User: The target is an OstA family protein from bacteria.

Target sequence: MRLKYLYIFGILFLVSSVTFADQFVPEFNQMKKIRCDIEEIIYNQDNSVVSKNKYFRIFNLDDENKKIYIQKAPVDGISYYESNRIDFYMQQMTDDFIMQTKATIDKENMKYTSDSVINYDSMFFGTRKARADGTCFAI

Starting binder: MDEELKKELEKIREEFKNYKGSSKELEELLKKAKELFKKAKDDPELREKVQNLYAQIAFAYFRVRQQE

Advisor: Every structure here is computed, and every gain, loss or neutral effect is an estimate, not a measurement.

User: The first step edits the binder with Q51L, Q56W, F59M and E68W. What happens?

Advisor: A large loss is predicted. The variant has no reliable placement, so only the old contacts offer clues. In the binder's third helix, Q56 rests against target V50 and S51, where tryptophan may be too bulky, and F59 lies on target I42, M99 and I118. No single edit can be blamed.

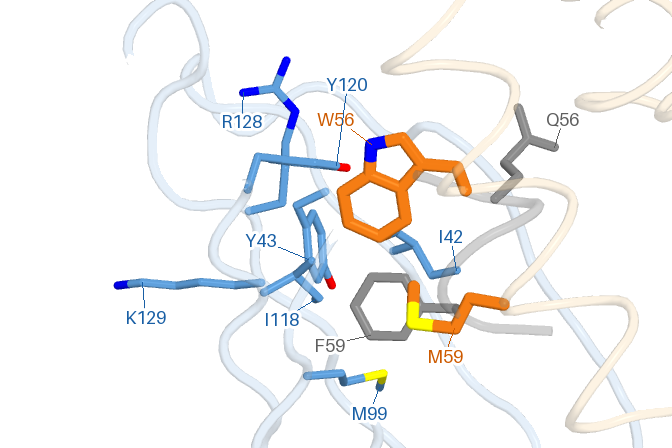
F59M and Q56W near target I42, M99 and I118, with old side chains gray, new ones orange and target residues blue. Each close-up shows one of several predicted models, with close polar atoms joined by dashes; the text follows the consensus of the predictions, so the two can differ.

User: What about Q51R, F59N, R63K and E68S?

Advisor: Again the prediction is a large loss, with the binding arrangement uncertain. F59N brings a polar amide to a largely hydrophobic patch, and R63K may disturb a salt bridge with target E40 despite keeping the charge.

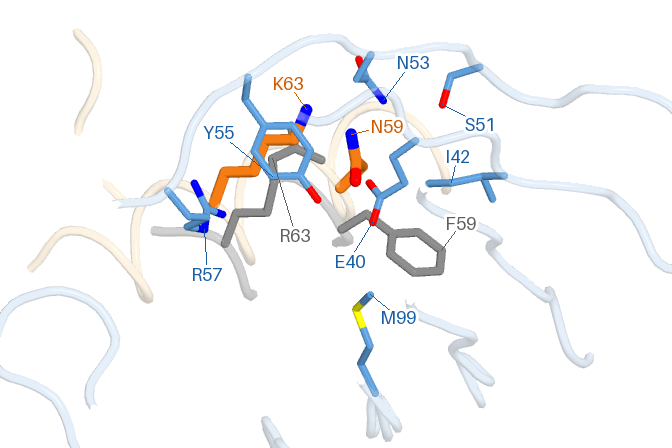
F59N and R63K near target E40, I42, Y55 and M99.

User: And E48K, Y54F, Q56S and F62K?

Advisor: These bring a large predicted loss, and the binder's position is unresolved. Y54F deletes the hydroxyl that bonds to target D96. F62K replaces a ring lying against target M90, Q92 and M99 with a charge, which could be costly to bury.

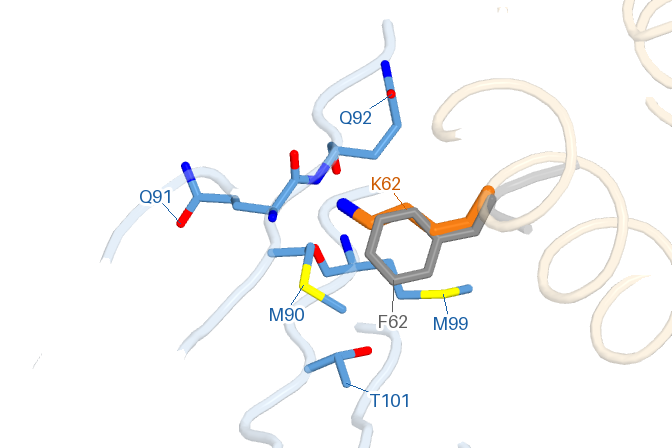
F62K, overlaid on the earlier pose, near target M90, Q92 and M99.

User: How do Q51I, A58R, F59L and Y61G fare?

Advisor: They give a large predicted loss, with no trustworthy complex to inspect. Isoleucine cannot make Q51's side-chain hydrogen bonds to the backbone of target F124 and F125. Arginine might crowd target F97, and glycine may destabilize the binder's helix.

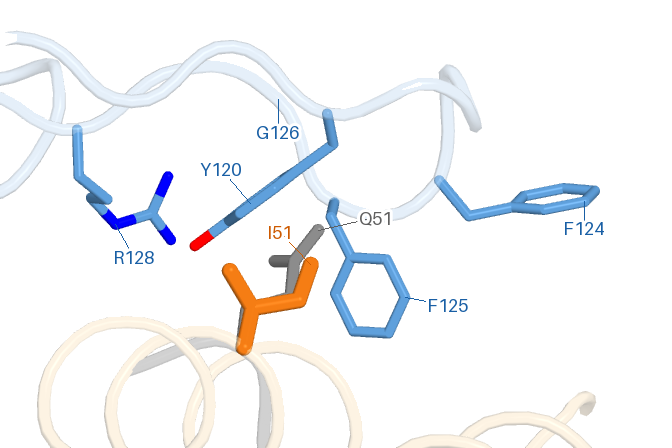
Q51I, overlaid on the earlier pose, near target F124, F125 and R128.

User: What do E48D, N52G, Y61W and F62E do?

Advisor: The predicted loss is large, and the docking is unclear. N52G removes a hydrogen bond to target R128, while F62E trades aromatic packing for a carboxylate. Either could contribute.

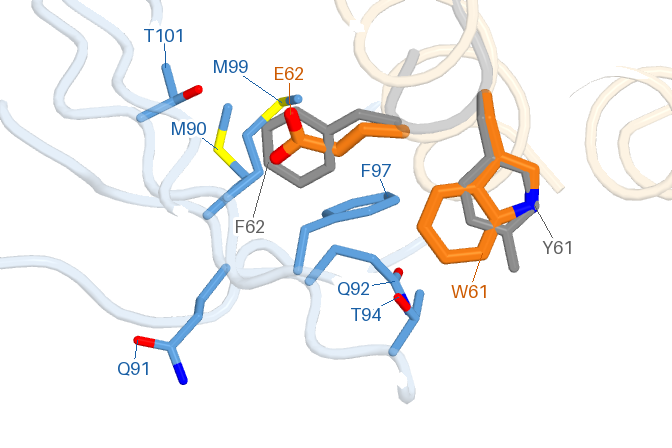
F62E and Y61W, overlaid on the earlier pose, near target Q92, F97 and M99.

User: What follows from K38Y, R47Q, E48N and Q66E?

Advisor: A predicted gain, so all four enter the working design. E66 turns a hydrogen bond with target R57 into a salt bridge. Y38, in the second helix, reaches target F124, where lysine had no lasting contact. N48 bonds to target R128 in place of N44, and Q47 stays clear. Charge pairing and aromatic packing plausibly help, though neither is isolated.

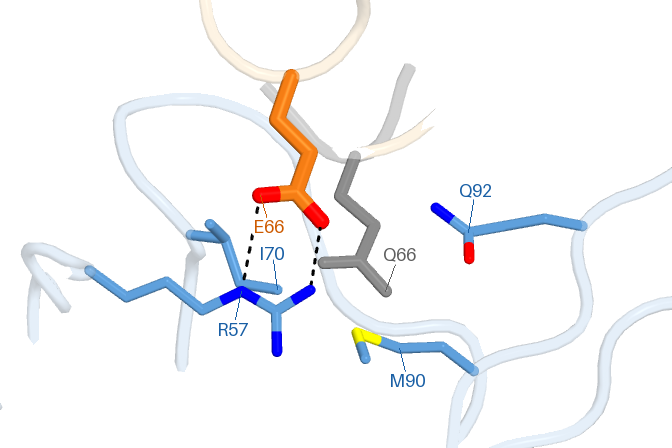
Q66E near target R57, I70 and Q92.

User: On that design, what about Y38D, Q51A, F59R and Q67F?

Advisor: The result is a predicted loss. D38 leaves target F124, and binder K34 loses its salt bridge with target D96. R59 pairs with target E40, but sits near the positive R57 and gives up packing on I42. These costs may outweigh A51 meeting target Y120 and F67 meeting target F56 and Q71.

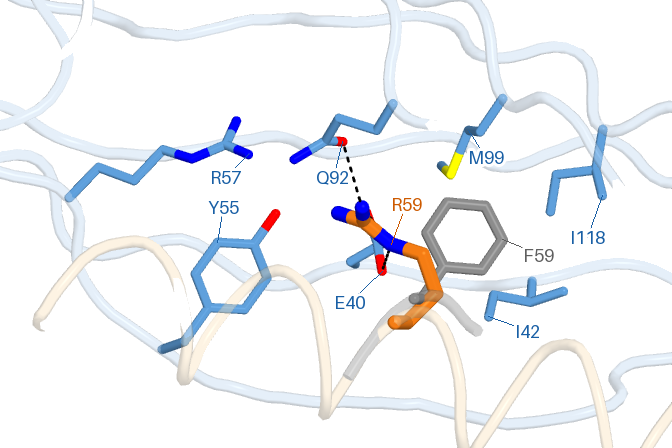
F59R near target E40, I42, R57 and M99.

User: And Y38L, A58G, F62P and R65N?

Advisor: A large loss is predicted, without a dependable binding geometry. Proline and glycine both tend to disrupt helices, and here they replace residues touching target F97. The third helix itself may suffer.

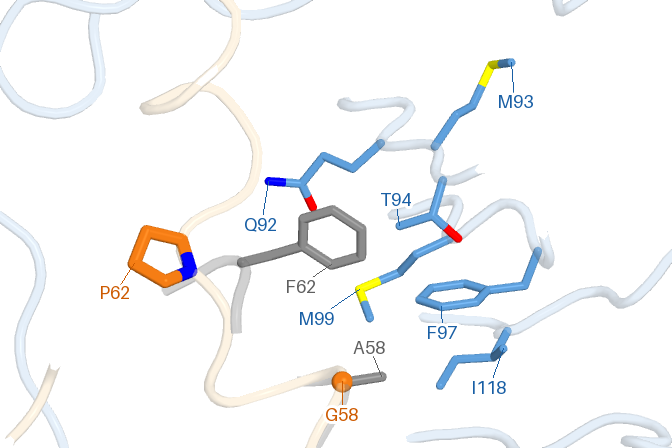
F62P and A58G, overlaid on the earlier pose, near target Q92, F97 and M99.

User: How about Q51T, N52S, F59H and F62Y?

Advisor: This step is a predicted loss. The binder shifts, with H59 hydrogen bonding to target Y120 and Y62 to target D96. However, both leave target M99, positions 51 and 52 release target R128, and binder K34 loses its salt bridge. The new polar bonds apparently fail to compensate.

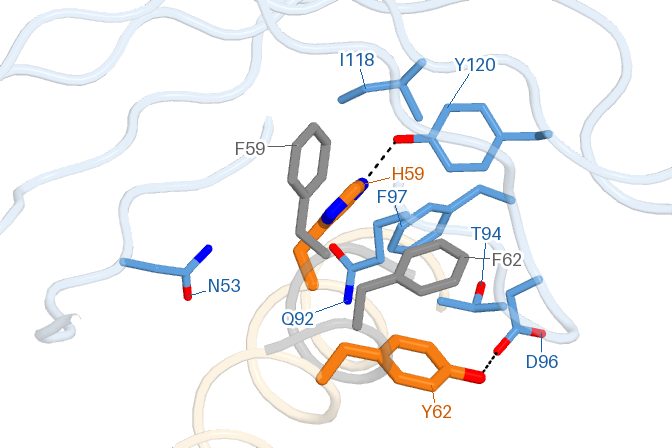
F59H and F62Y near target D96, F97, I118 and Y120.

User: What comes of F37L, Q51L, A58W and Q67L?

Advisor: They produce a large predicted loss. L37 still touches target F124, W58 spreads across target T94 and F97, and L67 reaches target F56. L51 meets target Y120 but drops glutamine's bonds to F124, F125 and R128. The contacts don't clearly explain so steep a fall.

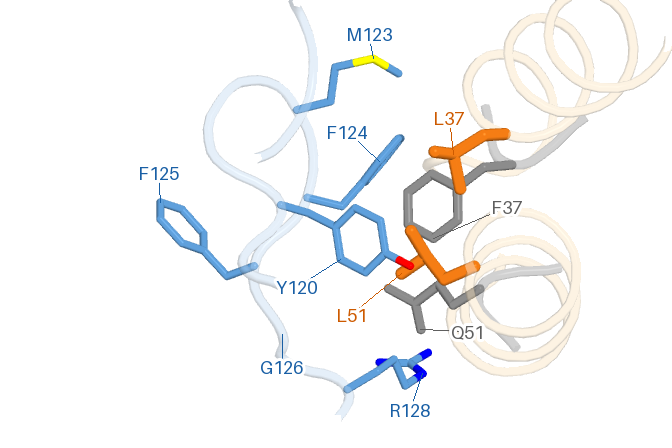
Q51L and F37L near target Y120, F124 and F125.

User: And Y54M, A58V, F59V and Q67F?

Advisor: Together they yield a predicted gain and join the working design. M54 and V58 keep contact with target F97. V59 sits on target I42, M99 and I118, no longer pressing on the charged E40 as phenylalanine did. F67 packs against target F56 and Q71, where glutamine only grazed Q71. The nonpolar surfaces may fit better, but the credit is shared.

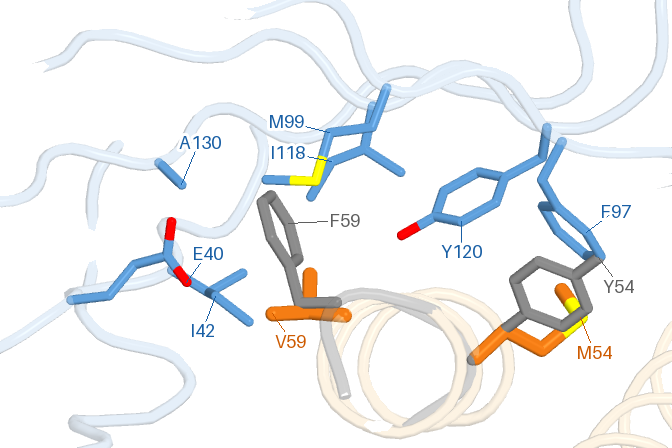
F59V and Y54M near target I42, F97, M99 and I118.

User: What do K34R, M54F, R65L and E66V do to it?

Advisor: The prediction shows a large loss. R34 pairs with target D96 and D121, F54 adds target Y120, and L65 reaches target Q92. But V66, now against target I70, forfeits the salt bridge to R57 and hydrogen bond to Q92. That is a plausible cause, though not an isolated one.

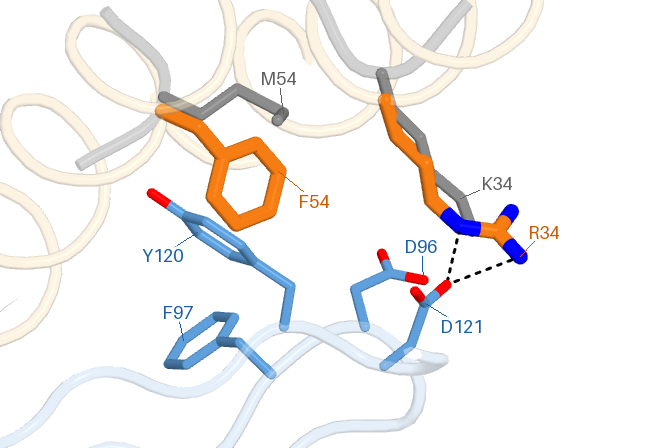
K34R and M54F near target D96, F97, Y120 and D121.

User: What about R63S alone?

Advisor: This one edit causes a large predicted loss. Arginine forms a salt bridge with target E40, hydrogen bonds to Y55 and Q92, and lies against Y55. Serine merely brushes Y55, and binder E66 also loses its bond to target Q92. Arginine's reach and charge seem well worth its closeness to the positive target R57.

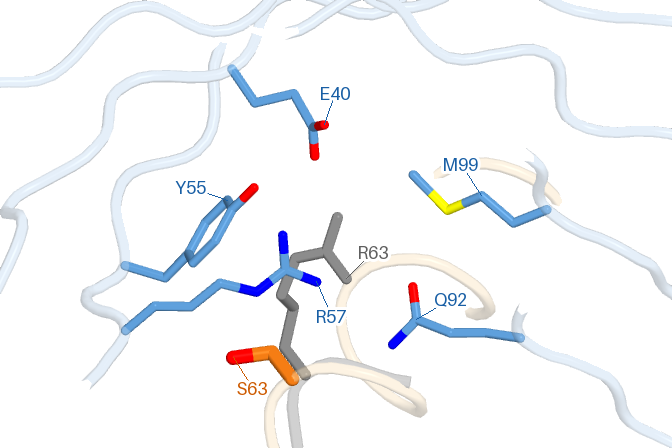
R63S near target E40, Y55, R57 and Q92.

User: And Q51A alone?

Advisor: It gives a predicted gain and stays in the working design. Glutamine's hydrogen bonds around target F125 and R128 give way to a methyl group against F125. Meanwhile binder K34 gains packing on target F97 and Y120, and binder F37 on target S122. A smaller residue may let the second helix settle closer. It also suggests that other edits caused the earlier loss involving Q51A.

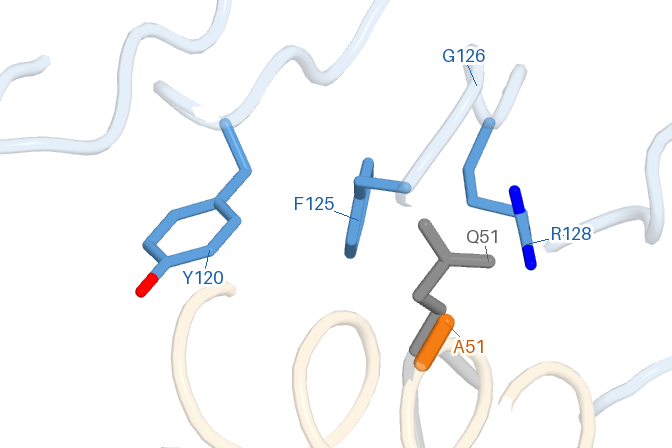
Q51A near target Y120, F125 and R128.

User: How do N48D, Q56S, R63I and E66A fare?

Advisor: A large predicted loss follows, and the binder cannot be placed reliably. R63I and E66A remove the charges paired with target E40 and R57, consistent with the damage from R63S, though the other edits may contribute.

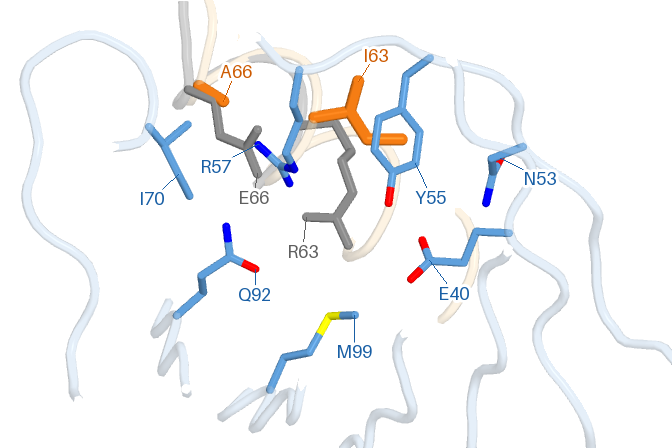
R63I and E66A near target E40, R57 and Q92.

User: What does Q47H do?

Advisor: The prediction is essentially unchanged, so Q47 stays. Histidine leans on target F124, which glutamine hardly reaches, while binder F37 loses contact with target S122. The exchange seems to offer no net benefit.

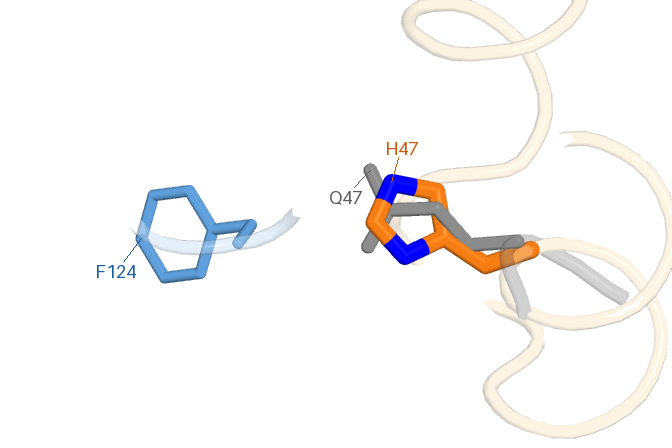
Q47H beside target F124.

User: Which design is best overall, and what does this target want?

Advisor: The best carries K38Y, R47Q, E48N, Q51A, Y54M, A58V, F59V, Q66E and Q67F, a large predicted gain over the start with a confidently modelled interface.

Final binder: MDEELKKELEKIREEFKNYKGSSKELEELLKKAKELFYKAKDDPELQNKVANLMAQIVVAYFRVREFE

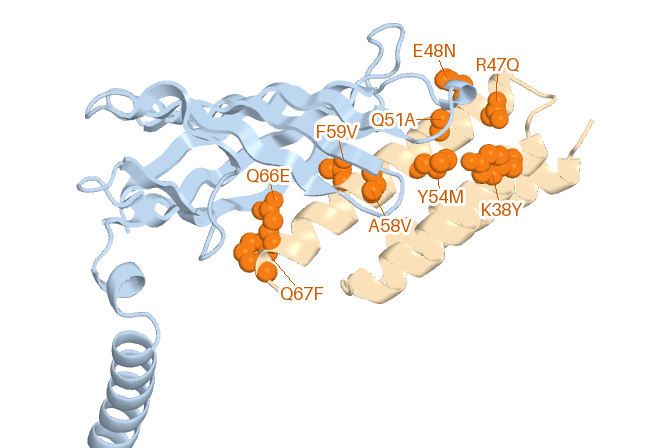
The final complex, with the target pale blue, the binder pale orange and side chains that differ from the start as orange spheres.

The predictions favor a third helix with a nonpolar middle and charged partners near its end. Single edits give the firmest evidence: keep arginine at binder position 63, facing target E40, and prefer a small alanine at 51, against target F125.

Grouped edits suggest modest hydrophobic side chains at binder positions 54, 58 and 59 for target F97, I42, M99 and I118, with phenylalanine at 62 beside target M99 and at 67 beside target F56. They also favor glutamate at 66 for target R57, and amides at 48 and 52 for target N44 and R128. In the second helix, K34 pairs with target D96, while F37 and Y38 meet the target's aromatic patch around Y120.

Avoid removing the salt bridges at binder positions 63 and 66, putting polar or charged residues at 59 or 62, or placing glycine or proline in the third helix. Apart from R63S, these cautions rest on combined edits.